Mutating a nanobody against a CENP-V/GFA domain protein

The target is a CENP-V/GFA domain-containing protein from Pseudomonadota: MAFEANREMPPVVPCHCTQCRKWSGHFWAATSVAMADFRLVRDEGLRWFRASDTASRGFCALCGSSLSWKPDGRDRMSFSPGAVDGPTGLATGHHIFMDEAGDYCRVSDGTPHYPGDDEA

The starting nanobody, numbered sequentially rather than by an antibody scheme, is: QVKLQQSGGGLVQPGGSLRLSCAASESFRRPYYVGWYRQAPGNQRELVATILSSGITNYADSVKGRFTISRDNAKNTVYLQMNNLEPGDTAVYYCNLYESAGGMLWDQYWGQGTQVTVSS

Predicted structure:
Amino acid sequence: MAFEANREMPPVVPCHCTQCRKWSGHFWAATSVAMADFRLVRDEGLRWFRASDTASRGFCALCGSSLSWKPDGRDRMSFSPGAVDGPTGLATGHHIFMDEAGDYCRVSDGTPHYPGDDEA
Amino acid sequence: QVKLQQSGGGLVQPGGSLRLSCAASESFRRPYYVGWYRQAPGNQRELVATILSSGITNYADSVKGRFTISRDNAKNTVYLQMNNLEPGDTAVYYCNLYESAGGMLWDQYWGQGTQVTVSS
Repeated sequence: MAFEANREMPPVVPCHCTQCRKWSGHFWAATSVAMADFRLVRDEGLRWFRASDTASRGFCALCGSSLSWKPDGRDRMSFSPGAVDGPTGLATGHHIFMDEAGDYCRVSDGTPHYPGDDEA
Repeated sequence: QVKLQQSGGGLVQPGGSLRLSCAASESFRRPYYVGWYRQAPGNQRELVATILSSGITNYADSVKGRFTISRDNAKNTVYLQMNNLEPGDTAVYYCNLYESAGGMLWDQYWGQGTQVTVSS
């Protein structure tokens, strides 16, 4: 599974919440594209899991990769920057839900760290 | 709704300088990230420079050493200083802003575009 890197994408946001840690093993980091620009290089393994009343998670059934988080009603698709082949030009912007981060996690990248979402 | 107002473009000779401005209509909710893109006729829009809320900057290889992105948070304004301009820098320049909603960078805004023309 791979995404094209030739579209406008915001800085990467790692989410350290418990669900994201359980899904990815550490934190789950995301960027996004407009839904009209969302394209997969190969999509034969893509499956969706209803993760809550308001969002689904996309994963690859062939390789197991954690690929996407899709909230209902948004016009953008969030996805793992790790699924983009080649250089992305992206950088980490900030971290959310740091209060839920695993005790093995240390982040010293100079970016803003929020204990919950950035609205608290 | 954030609105972005651009200014500062125009016609310049090779080797000249221009400074582009992108002013926001209101104080940003944190975190936010700003990029400058440009689009020449017949080409896709390309990323030129970004500045993250942390102050980290990134530049396209084609402008490194000649262009500088900066921001003045008191004025809610981001600048692109363009030095040593070349004919290949001719394009419409757009500022682009991402602002967080619920911790993720969902809200995207574009300036109206500023023409830069470098010709002898």

Every structure and outcome here is a computed prediction, with no binding measurements behind it.

What do R30->I and P31->Q do to the nanobody's CDR1? R30 has no stable contact, while P31 rests against the target's H94, Y114 and D118.

Result: The variant scores far below the starting design, which remains the parent. No reliable complex emerges, so neither mutation can be singled out.

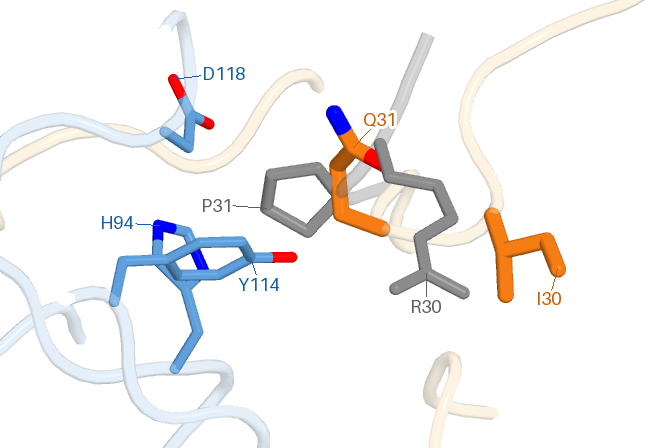
R30->I and P31->Q overlaid on the parent's pose near target H94, Y114 and D118, with old side chains gray, new ones orange and target residues blue. Dashes in these pictures mark polar contacts in a single prediction; the text goes by what most predictions agree on, which may be fewer bonds.

How does CDR3 take G103->S and W106->Y? G103's backbone hydrogen-bonds to target H94 and D118, and W106 lies against target W69, P71, R74, R76 and S78.

Result: Predicted binding is essentially unchanged, and the parent stays. Y106 moves to target P10, V13 and H94, while binder L105 loses P10, P11 and V13. S103 hydrogen-bonds to target D117, and binder R30 forms salt bridges with D118 and E119. Gains and losses may cancel.

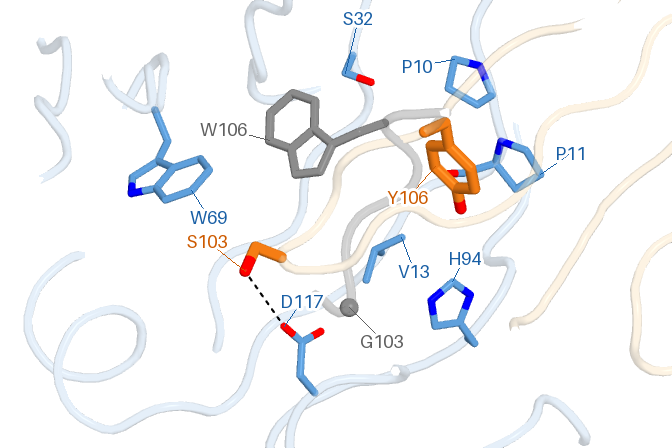
G103->S and W106->Y with target P10, V13, W69, H94 and D117.

What about P31->A, Y33->F, S100->G and L105->P together? Besides P31's contacts, these involve Y33's hydrogen bonds to target G93 and H94, S100's to D118, and L105's packing against P10, P11, V13 and H94.

Result: Predicted binding is greatly reduced, with no trustworthy pose. Removing two hydrogen-bonding hydroxyls while putting proline into CDR3 may disturb too much at once.

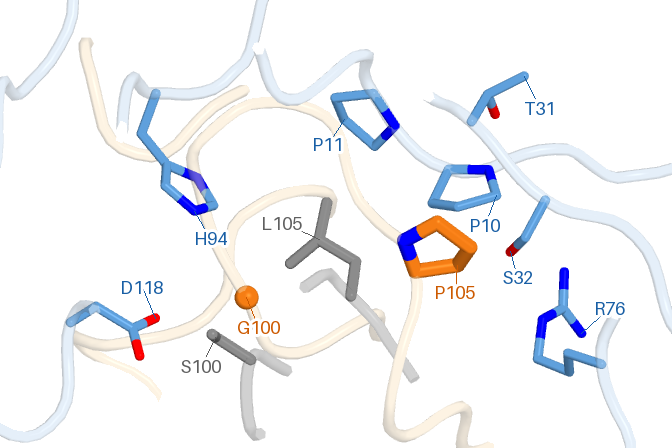
S100->G and L105->P overlaid on the parent's pose near target P10, P11, H94 and D118.

How do R30->N, L52->I, Y98->V and G103->P fare? R30 is free, L52 touches target P11, Y98 covers M9 and P10, and G103 bonds through its backbone.

Result: This variant falls far below the parent and cannot be placed with confidence. Proline's rigidity and missing backbone NH make position 103 one suspect among several.

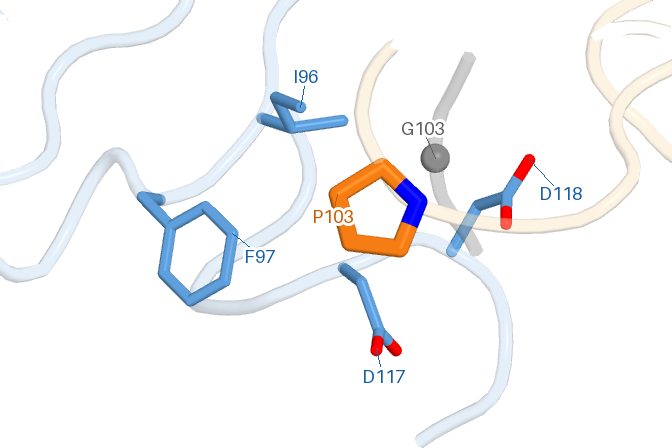
G103->P overlaid on the parent's pose near target F97, D117 and D118.

What follows from P31->D, S53->P, Y98->N and G102->D? P31 and Y98 pack as before, S53 grazes target G93 and P112, and G102 brushes D117 and D118.

Result: Predicted affinity is much lower, and the binding mode is uncertain. The new aspartates might be repelled by the target's acidic tail, though no mutation is isolated.

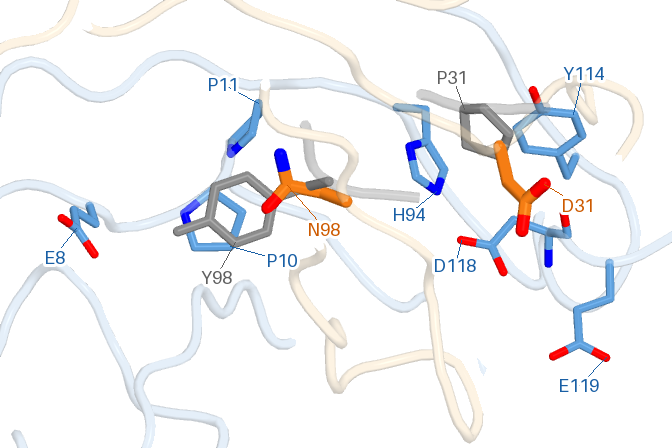
P31->D and Y98->N with target E8, P10, H94, Y114 and D118.

What does P31->G do alone, removing the ring that meets target H94, Y114 and D118?

Result: The variant scores below the parent. G31 only skims Y114, and binder Y33 loses its hydrogen bonds to target G93 and H94, despite a few new contacts elsewhere. Proline probably both fills this spot and steadies CDR1.

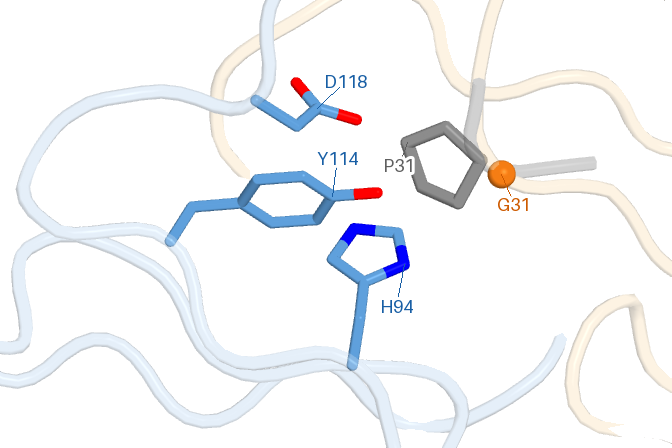
P31->G with target H94, Y114 and D118.

How do R30->F, Y33->H, A101->K and G102->R combine? Y33 sits against target P11, G93 and H94. R30 is unengaged, A101 is just within reach of target R74, and G102 of D117 and D118.

Result: Predicted binding drops steeply, leaving no dependable pose. Adding positive charge near the target's aspartates is not enough in this combination.

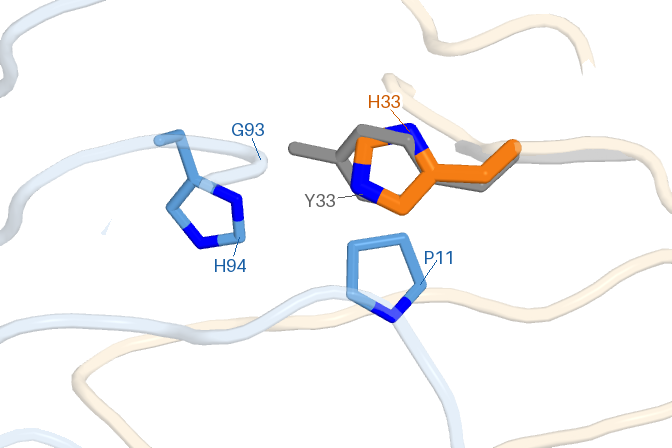
Y33->H overlaid on the parent's pose near target P11, G93 and H94.

What happens with L52->V, which shortens the CDR2 side chain touching target P11?

Result: It scores far below the parent, with no convincing complex. Valine may be too short for this patch, but one lost contact hardly explains so large a drop.

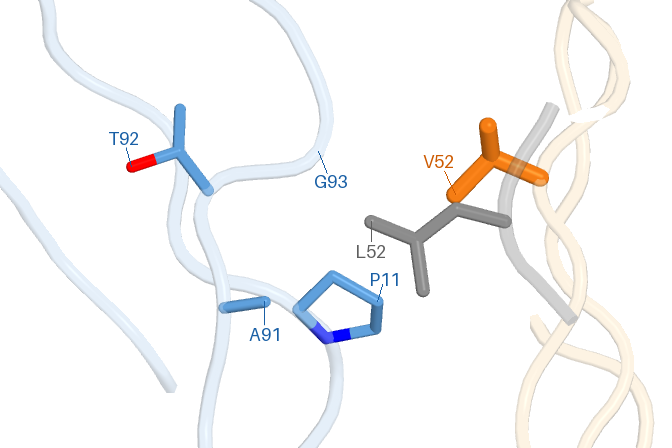
L52->V with target P11, A91, T92 and G93.

And G103->N, at the glycine whose backbone bonds to target H94 and D118?

Result: Predicted binding is improved, and this becomes the parent. N103's backbone bonds to target D117 instead. Binder R30 gains salt bridges to D118 and E119, while L105 leaves P10, P11 and V13. The serine variant shifted similarly, suggesting that a side chain here reseats the loop.

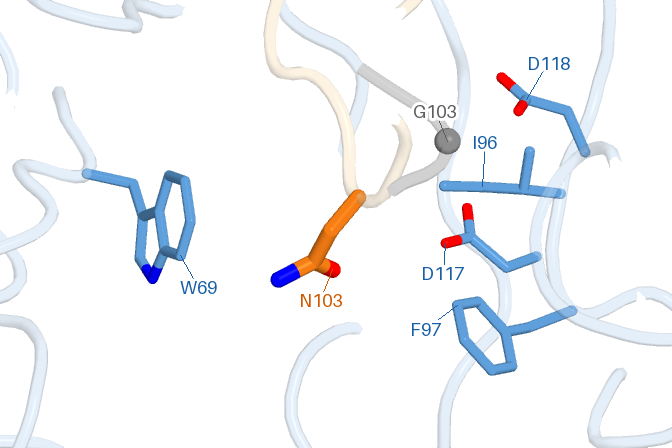
G103->N with target W69, F97, D117 and D118.

What does G102->Y do next door, where glycine makes only glancing contact with target D117 and D118?

Result: Predicted affinity is lower, so G102 stays. The tyrosine finds little to touch, and binder Y33 loses its bonds to target G93 and H94. The loop may need glycine's flexibility.

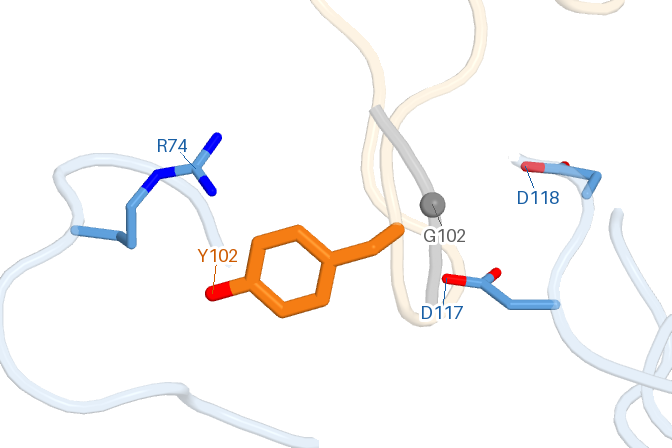
G102->Y with target R74, D117 and D118.

How do S54->A and Y98->W compare with the parent? S54 grazes target G110. Y98 now hydrogen-bonds to the backbone of target E8 and M9 and covers M9 and P10.

Result: The pair scores above the parent and is carried forward. W98 gives up the hydrogen bonds but extends its packing to target R76, while A54 makes only light contacts. The broader ring is a plausible cause, though it is not tested alone.

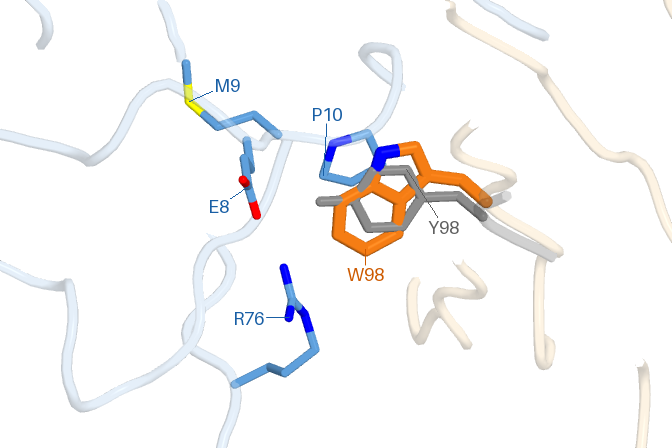
Y98->W with target E8, M9, P10 and R76.

What comes of R30->L, L52->R, N103->D and D107->Q? R30 pairs with target D118, L52 touches P11 and A91, N103 bonds to D117, and D107 has no lasting partner.

Result: Predicted binding is sharply reduced, and no pose is reliable. Likely costs include the lost salt bridge, a charge on a nonpolar patch, and an acid beside target D117.

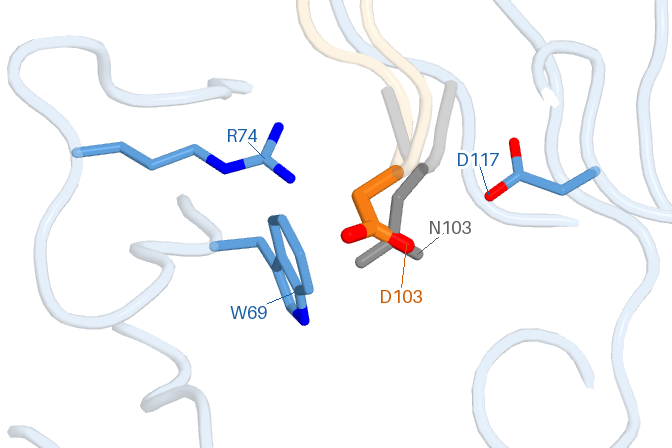
N103->D with target W69, R74 and D117.

What if P31->M and Y33->R replace the two CDR1 rings that meet target H94?

Result: The variant scores below the parent. M31 keeps proline's partners and adds target P112, but R33 retains only P11, and binder R30 loses its salt bridge to D118. Extra packing apparently does not offset the lost polar contacts.

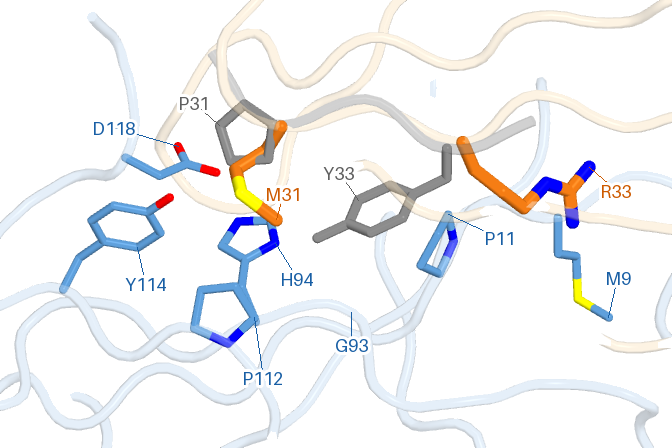
P31->M and Y33->R with target P11, H94, P112, Y114 and D118.

How about P31->Y, Y33->N, L52->G and S53->T? The first pair flanks target H94, L52 touches P11 and A91, and S53 now rests on P112.

Result: Predicted affinity is far lower, without a credible pose. Stripping away L52's side chain while reshaping CDR1 may leave too little support.

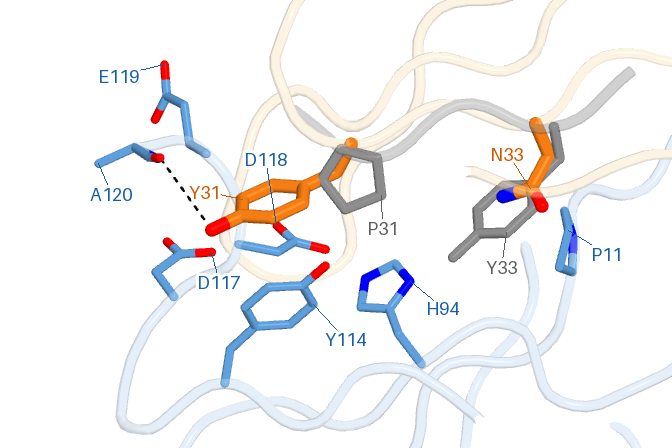
P31->Y and Y33->N with target P11, H94, Y114 and D118.

What do L52->I and I56->Q do in CDR2? L52 contacts target P11 and A91, while I56 only brushes D109 and T111.

Result: The variant scores about level with the parent, which is kept. I52 holds A91 but loses P11, Q56 skims T92, and binder S53 gains a hydrogen bond to G93's backbone. That bond may compensate, or isoleucine may supply bulk that valine lacked.

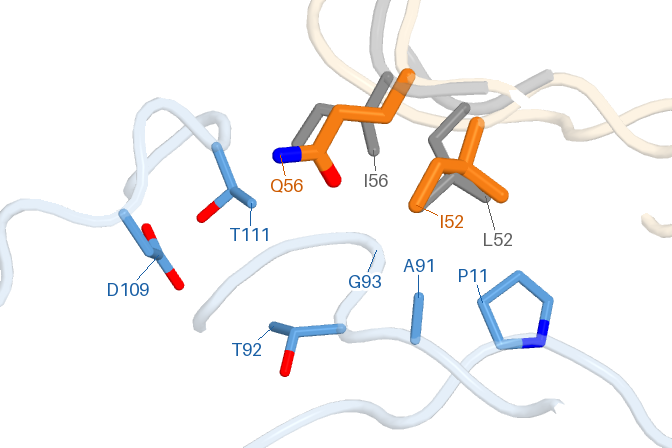
L52->I and I56->Q with target P11, A91, T92 and G93.

What does Y33->H do by itself, replacing the tyrosine that touches target P11 and bonds to G93 and H94?

Result: Predicted binding is greatly reduced. The nanobody shifts, with H33 taking P31's place against target H94, Y114 and D118, and binder R30 losing its salt bridge. Histidine seems to favor a different, poorer pose.

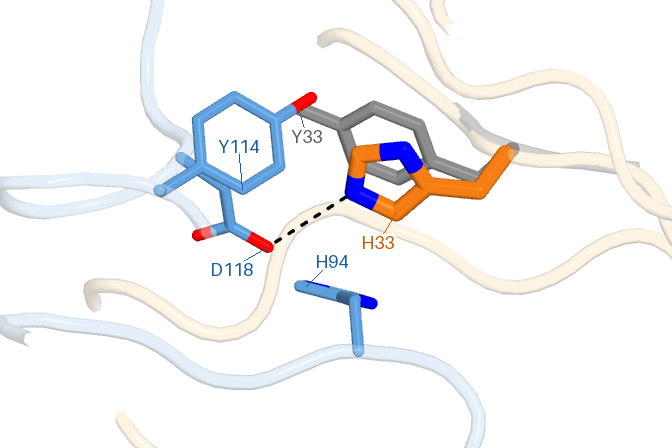
Y33->H with target H94, Y114 and D118, the parent overlaid on the variant's pose.

How do R29->S, Y33->E, N103->L and M104->Q play out? R29 grazes target A120, Y33 bonds to G93 and H94, N103 bonds to D117, and M104 lies against V13, C15 and W28.

Result: Predicted affinity is higher, and all four are kept. L103 preserves the backbone bond and packs against target W69 and F97. Q104 adds hydrogen bonds to the backbone of V13 and W28, and binder R30 gains a salt bridge to D117. S29 still grazes A120, and E33 keeps only P11. The CDR3 gains may outweigh Y33's lost bonds, but credit cannot be divided.

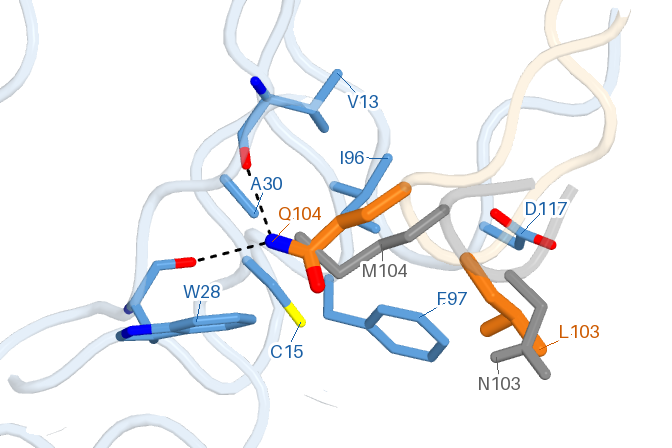
N103->L and M104->Q with target V13, C15, W28, F97 and D117.

That variant is the best overall, scoring far above the start with a confidently predicted interface. It carries R29->S, Y33->E, S54->A, Y98->W, G103->L and M104->Q: QVKLQQSGGGLVQPGGSLRLSCAASESFSRPYEVGWYRQAPGNQRELVATILSAGITNYADSVKGRFTISRDNAKNTVYLQMNNLEPGDTAVYYCNLWESAGLQLWDQYWGQGTQVTVSS

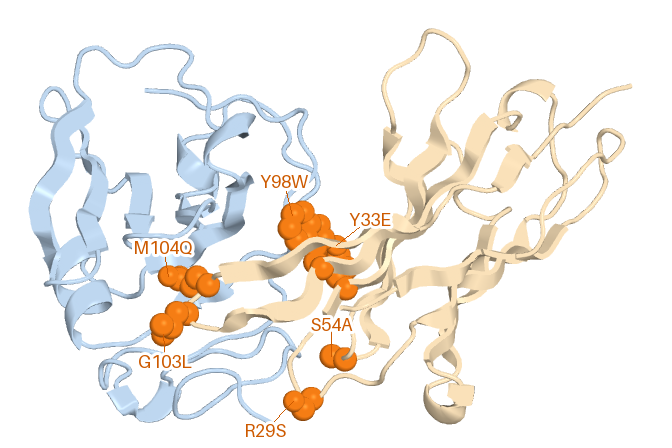
The final complex, with the target pale blue, the nanobody pale orange and mutated side chains as orange spheres.

The predictions favor an interface carried largely by CDR3. Binder W98 covers target E8 to P10 and R76, helped at E8 by framework Y37 and W110. L105 and W106 supply nonpolar bulk, having traded places since the start: leucine now meets target W69, P71 and R74, and tryptophan meets P10, P11, V13 and H94. The best design also has leucine at 103 against target aromatics and glutamine at 104 bonding to target backbone.

Around the target's acidic D117 and D118, the predictions favor arginine at binder position 30, proline at 31, serine at 100 and glycine at 102. Position 52 suits leucine, with isoleucine tolerated in one pairing. Position 33 depends on context, since tyrosine gives way to glutamate only alongside other changes.

They disfavor glycine at 31, histidine at 33, valine at 52 and tyrosine at 102, each tested alone. Aspartate at 31, 102 or 103 and new prolines in CDR3 also look risky, though that evidence comes only from combined mutations.